Engineer: The target is Csm2, a type III-A CRISPR-associated protein from Clostridium, possibly just one domain of it: MKKFCKSDNDSKFKEYEEYFKKNILTLNKVDYDEFIEKGKAYSDLLKNNGLTTSMIRKIYNEILKANEAIDLKRLRPMLAYAYGRNRVKGLQSLFYTLDDVLKRLNPKTDSSEIENVKEFLEVIIAYMKFYGDRY

The starting binder is a nanobody, numbered sequentially rather than by an antibody scheme: EVQLQESGGGLVQAGGSLRLSCAASGSISNIRSNGWYRQAPGKQREVVAVILYSGYTIYVDSVKGRFTISRDNAKNTVYLQMNSLKPEDTAVYYCNVRVLQGDLIEEWGKGTLVTVSS

Structure prediction before any mutation:
Amino acid sequence: MKKFCKSDNDSKFKEYEEYFKKNILTLNKVDYDEFIEKGKAYSDLLKNNGLTTSMIRKIYNEILKANEAIDLKRLRPMLAYAYGRNRVKGLQSLFYTLDDVLKRLNPKTDSSEIENVKEFLEVIIAYMKFYGDRY
Amino acid sequence: EVQLQESGGGLVQAGGSLRLSCAASGSISNIRSNGWYRQAPGKQREVVAVILYSGYTIYVDSVKGRFTISRDNAKNTVYLQMNSLKPEDTAVYYCNVRVLQGDLIEEWGKGTLVTVSS
Repeated sequence: MKKFCKSDNDSKFKEYEEYFKKNILTLNKVDYDEFIEKGKAYSDLLKNNGLTTSMIRKIYNEILKANEAIDLKRLRPMLAYAYGRNRVKGLQSLFYTLDDVLKRLNPKTDSSEIENVKEFLEVIIAYMKFYGDRY
Repeated sequence: EVQLQESGGGLVQAGGSLRLSCAASGSISNIRSNGWYRQAPGKQREVVAVILYSGYTIYVDSVKGRFTISRDNAKNTVYLQMNSLKPEDTAVYYCNVRVLQGDLIEEWGKGTLVTVSS
């Protein structure tokens, strides 16, 4: 057993996935310190399970360009393709979480939910930079 | 393109303070985050502090409580206030930006030397 038991990692992924599915779109209303601490911990889990900043760069660039909900929802096929094709656990977890969030995004939402998605990814990427792009 | 210029480096005794400045010019509206990195002789460049688009700040553990990154958007300038300096803080300090130019890329300043003598 080289690292963690697979069931331990699956349980941790589920914990963070459930937290962020509930809290990304309302980031501006949640306990920000808790969100940041969860984001730091999730970034570490993602990195330790093969995610690199280069793997999320394309999706993040597209999210940064979004001005309306439809710009984000149009990214769902790219997320599903990557999630379904790529066996990297960290990528699967992050892209599954994002896909679920974008599915629930109101097509007529205001800009705060869109900015919250952007900020979530900036937090993830920033903490991954402190651990480097790869291990 | 974004161009960056650091200033404020120099020689200081242990326990002293310095304030580094990083002035940005060019396509500054595309900047997503600003950061300070440092490189000691023979070592790899390491992140010191980052300020995100939201204004949230992140520090490497070795400088927490001693260094403060801040941003003055009116002057397009990012600062690193460095207090309680230690000899191990000796390095060339670089500011950088993460900027969206079709892709998310990093742009770097030329660096400013900080020497902390014991």

Where does it sit?

Analyst: On a mostly helical surface. The binder's CDR2 and nearby framework cover the target's Y32, I36, V123, Y127 and F130. CDR3 lies along target R57, Y60, N61 and L64, and R32 in CDR1 forms a salt bridge with target E122. Every structure here, and every gain, loss or tie, is a computed estimate rather than a measurement.

Engineer: That design is our first baseline. What does G102L+L104W do?

Analyst: In CDR3, G102 grazes target N61 and K65, while L104 rests on Y60 and makes backbone hydrogen bonds to R57 and N61. The variant is expected to be a weaker binder. L102 only brushes N61. W104 lies against target T53, R57 and Y60, but the backbone bonds disappear, perhaps because the large ring or the loss of glycine's flexibility shifts the loop.

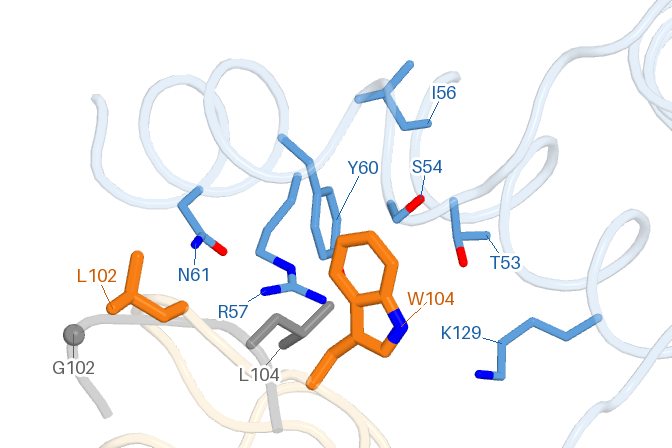
G102L+L104W near target R57, Y60 and N61, with old side chains gray, new ones orange and target residues blue. Only one of the repeated predictions is pictured each time, with dashes for its possible hydrogen bonds; the text goes by what most predictions agree on, which may be fewer bonds.

Engineer: And L100F+L104I?

Analyst: L100, also in CDR3, leans on target L64, and L104 has its Y60 contact and backbone bonds. This pair is expected to bind more strongly and becomes the baseline. F100 spreads across target N61, L64 and K65, while I104 keeps the bonds and touches both Y60 and L64. Fuller nonpolar coverage of this helix probably helps, though neither substitution is tested alone.

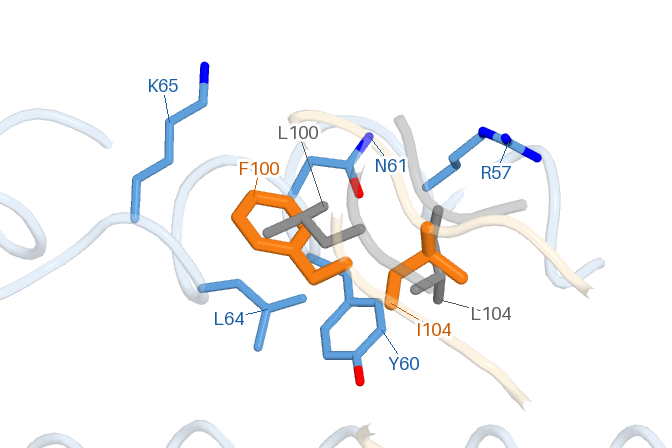
L100F+L104I beside target R57, Y60, N61, L64 and K65.

Engineer: How about Y53P+I104M?

Analyst: Y53 in CDR2 skims target E115 and E122; I104 holds the contacts just described. Weaker binding is expected. P53 grazes only E122, and M104 keeps Y60 but loses L64 and the backbone bonds. Flexible methionine may seat the loop less well, and proline may also distort CDR2.

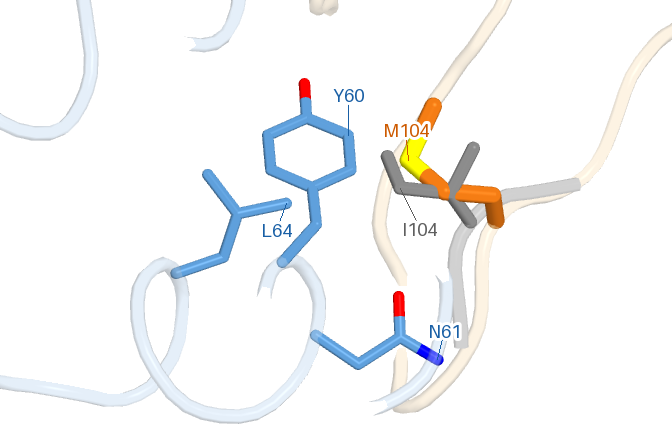
I104M with target Y60, N61 and L64.

Engineer: Next is V50I+Y59T.

Analyst: Both are in CDR2, where V50 presses against target F130 and Y59 just reaches it. Predicted binding is about the same, so the baseline stays. I50 adds target A126 and T59 still grazes F130, but binder S54 loses a hydrogen bond to target Y32. Small gains and losses may cancel.

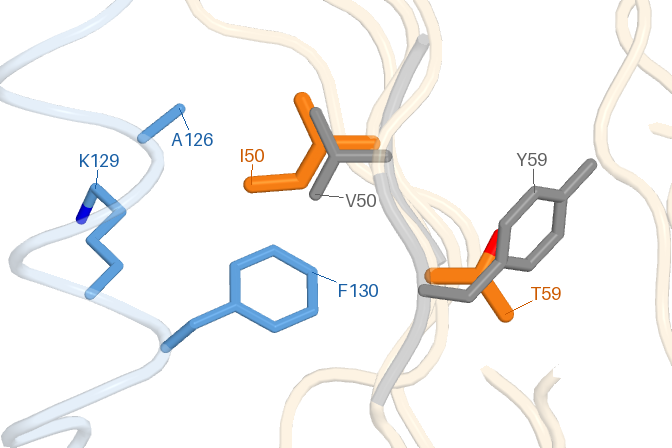
V50I+Y59T near target A126, K129 and F130.

Engineer: What happens with Y59M+F100V+D103W?

Analyst: Y59 is at the edge of target F130, and F100 covers N61, L64 and K65. D103 in CDR3 has a salt bridge to R57 and a hydrogen bond to N61. The result is expected to be a weaker binder. M59 remains marginal, V100 scarcely reaches L64 and K65, and W103 lies against N61 without either polar link. Binder I104 also loses its bond to R57. CDR3's looser hold is the likely cost.

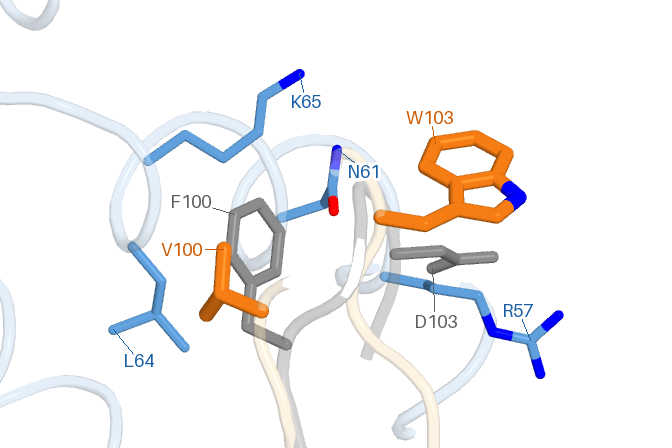
F100V+D103W against target R57, N61, L64 and K65.

Engineer: And V50P+Y59R+F100S?

Analyst: V50 and, faintly, Y59 touch target F130, while F100 covers the L64 patch. This is expected to be a much weaker binder. No reliable bound arrangement emerges, so there are no contacts to interpret. Proline could disturb the strand leading into CDR2, and serine offers little nonpolar surface.

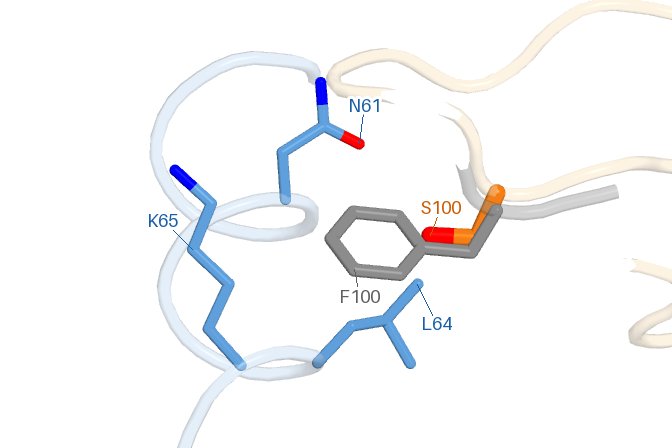
F100S with target N61, L64 and K65.

Engineer: What about I58V+F100L?

Analyst: I58 in CDR2 rests on target Y127 and F130, and F100 spans N61, L64 and K65. The expectation is a far weaker binder. Yet V58 keeps both aromatic partners and L100 loses only N61, so the contacts don't explain the size of the drop. Two smaller side chains may simply fit less snugly.

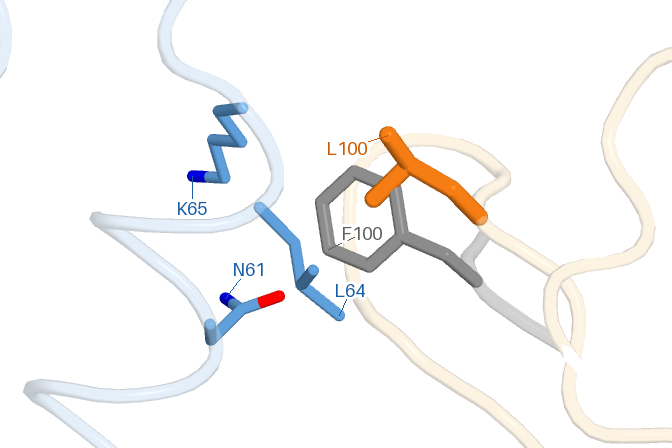
F100L beside target N61, L64 and K65.

Engineer: Then S54N+T57P+E106D?

Analyst: In CDR2, S54 hydrogen-bonds to target Y32 and E119, and T57 has no lasting contact. E106 in CDR3 grazes K129 in this baseline. Binding is expected to be roughly unchanged. N54 keeps both bonds, P57 stays clear of the target, and D106 brushes K129 and Y135. Binder Y56 and D61 gain polar links to target D33 and K40, respectively, perhaps offsetting the packing lost by binder R32, V50 and L52.

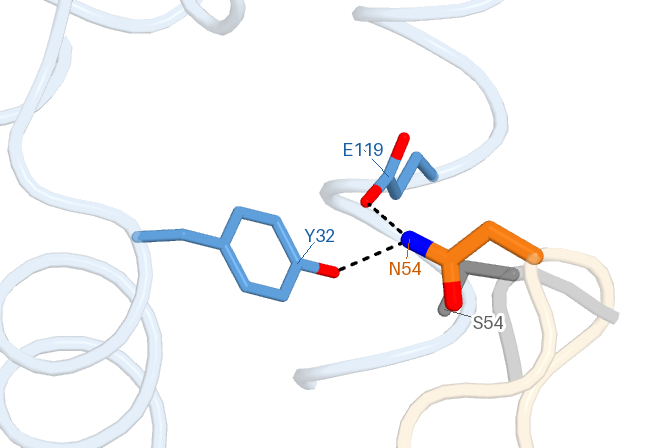
S54N with target Y32 and E119.

Engineer: What does Q101L+D103Q+I105V give?

Analyst: All three are in CDR3. Q101 and I105 have no persistent target contact, while D103 links to target R57 and N61. The variant is expected to be a stronger binder and is the new baseline. L101 and V105 still make no steady contact, and Q103 merely brushes N61. The contacts don't explain the gain, which might come from the loop's shape. The salt bridge to R57 appears dispensable here.

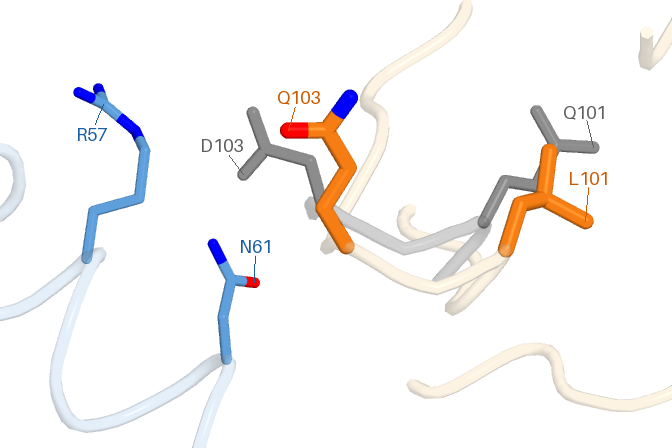
Q101L+D103Q near target R57 and N61.

Engineer: Now Y53K+Y56H+I104F.

Analyst: Y53 skims target E115 and E122. Y56 in CDR2 nestles against Y32, I36 and Y127, hydrogen-bonding to the last. I104 touches Y60 and L64, with a backbone bond to N61. We expect a weaker binder. K53 finds no stable partner, H56 keeps tyrosine's contacts, and F104 keeps its packing but loses the bond. As with tryptophan, a ring at 104 may displace the backbone, though the other substitutions could contribute.

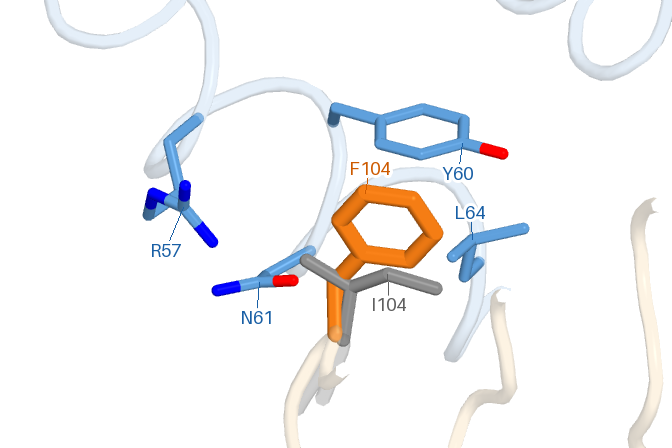
I104F with target R57, Y60, N61 and L64.

Engineer: And Y53R+E106D?

Analyst: Y53 lightly touches target E115 and E122, and E106 now forms a salt bridge with K129. This one is expected to bind more weakly. R53 and binder R32 both gain salt bridges to E115, but D106 leaves K129 and only grazes Y135. Aspartate may be too short to hold that lysine.

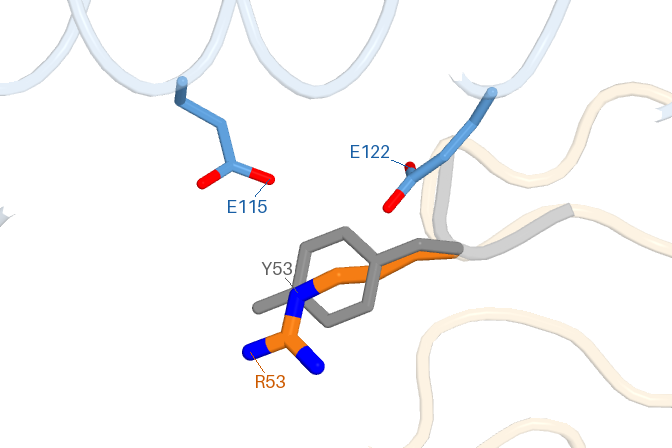
Y53R beside target E115 and E122.

Engineer: What about R98N+E106D?

Analyst: R98 in CDR3 puts a positive charge near target K129, the lysine that E106 pairs with. Again, a weaker binder is expected. N98 removes the like charge and rests against K129, while D106 moves onto Y135. Binder R32 gains a bridge to E115 but loses packing with L64 and E122, and L52 trades V123 for E122. Those shifts and the lost K129 bridge may outweigh any relief.

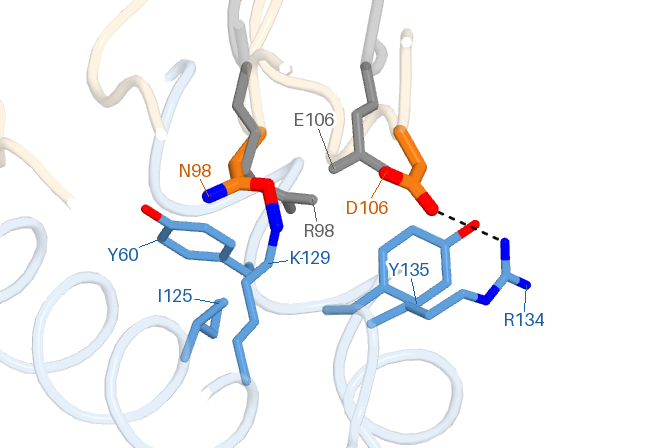
R98N+E106D near target Y60, K129, R134 and Y135.

Engineer: And Y53R+R98N?

Analyst: The baseline still has Y53 skimming target E115 and E122, and R98 near K129. Together these are expected to make a stronger binder, which becomes the baseline. R53 has no steady contact, N98 grazes K129, and binder R32 bridges to E115, although F100 loses N61. Less repulsion near K129 and more positive charge near the glutamates plausibly help. Each substitution fares worse when paired with E106D, which suggests the aspartate costs something in those trials.

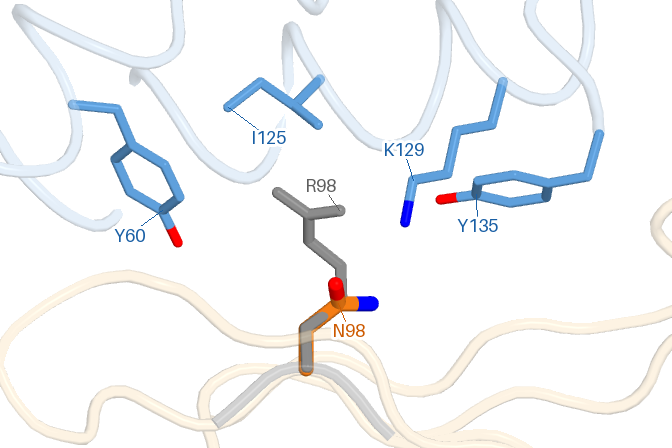
R98N with target Y60, I125, K129 and Y135.

Engineer: How does S33T+E106D fare?

Analyst: S33 in CDR1 has no regular contact, and E106 is back to grazing target K129. Expected binding stays about level. T33 meets target E122 and D106 still grazes K129, while binder R32 loses packing with E122, L52 loses V123, and S54 loses its E119 bond. Shortening residue 106 may matter little when it has no salt bridge to lose.

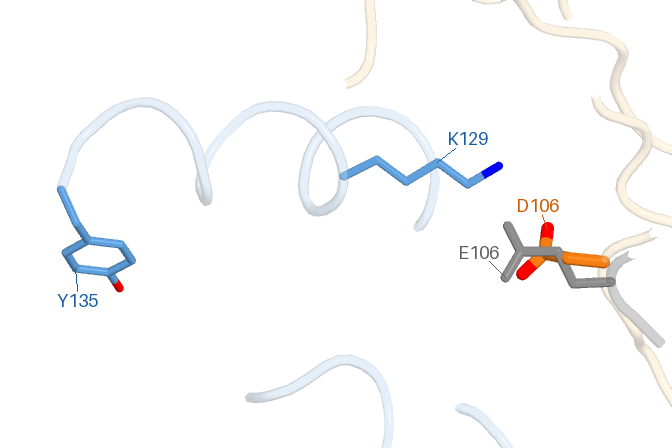
E106D near target K129 and Y135.

Engineer: What of I58V+F100M+I104V?

Analyst: I58 lies on target Y127 and F130, and F100 on L64 and K65. I104 touches Y60 and L64, with backbone bonds to R57 and N61. A much weaker binder is expected. V58 keeps its partners, M100 touches N61, L64 and K65, and V104 keeps the bonds but loses L64. These modest changes don't account for the drop. Both trials combining I58V with loss of F100 fall sharply, so close fit may matter, but neither separates the two.

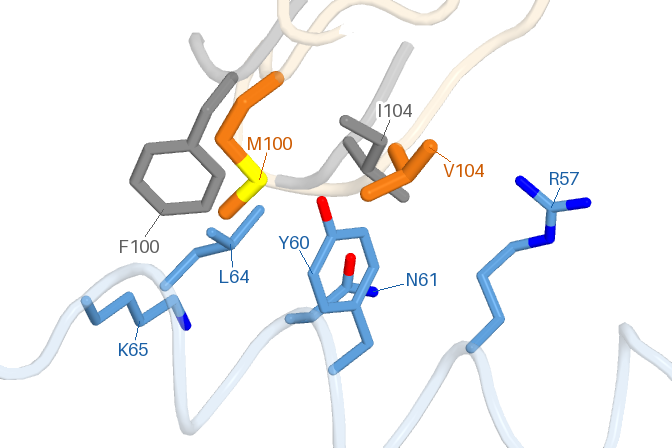
F100M+I104V against target R57, Y60, N61, L64 and K65.

Engineer: And L52D+F100L+E106D?

Analyst: L52 in CDR2 sits against target V123, F100 covers L64 and K65, and E106 brushes K129. This variant is expected to be a far weaker binder, and no dependable complex is modelled. Aspartate would put a negative charge against nonpolar V123 and near acidic E122, a plausible penalty on top of losing the F100 ring.

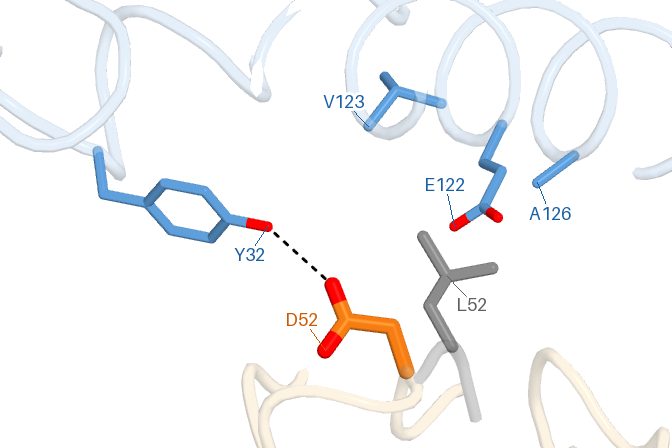
L52D with target Y32, E122, V123 and A126.

Engineer: Which design comes out best overall?

Analyst: The one carrying Y53R+R98N+L100F+Q101L+D103Q+L104I+I105V. It has a confidently modelled interface and is expected to be a much stronger binder than the start: EVQLQESGGGLVQAGGSLRLSCAASGSISNIRSNGWYRQAPGKQREVVAVILRSGYTIYVDSVKGRFTISRDNAKNTVYLQMNSLKPEDTAVYYCNVNVFLGQIVEEWGKGTLVTVSS

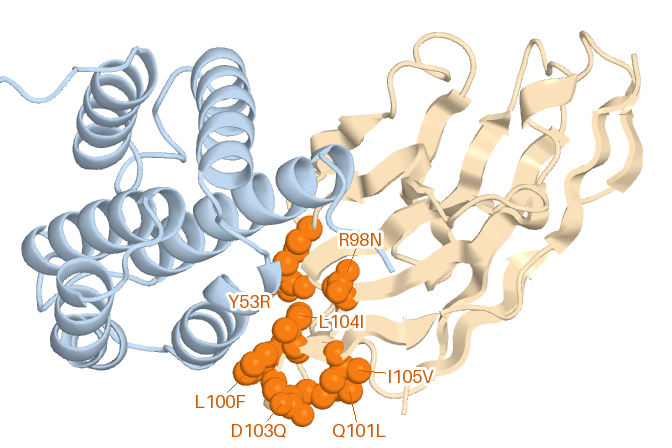
The final complex, with the target pale blue, the binder pale orange and side chains that differ from the start as orange spheres.

Engineer: So what does this target want from a binder?

Analyst: The predictions favor close nonpolar coverage of two patches. Over target Y60, L64 and K65, they favor phenylalanine at binder position 100 and isoleucine at 104, whose backbone bonds to R57 and N61. Over target Y32, I36, V123, Y127 and F130, the best design retains binder V47, V50, L52, Y56, I58 and V60. Around these patches, they favor a hydrogen-bonding side chain at 54, arginine at 32 facing target E115 and E122, and a neutral residue at 98 near K129 together with arginine at 53.

They disfavor designs with smaller or more flexible residues at 100, rings or methionine at 104, valine at 58, proline at 50, aspartate at 52, or a shortened E106 where it bridges to K129. Every trial combines substitutions, so these preferences for single positions remain inferences.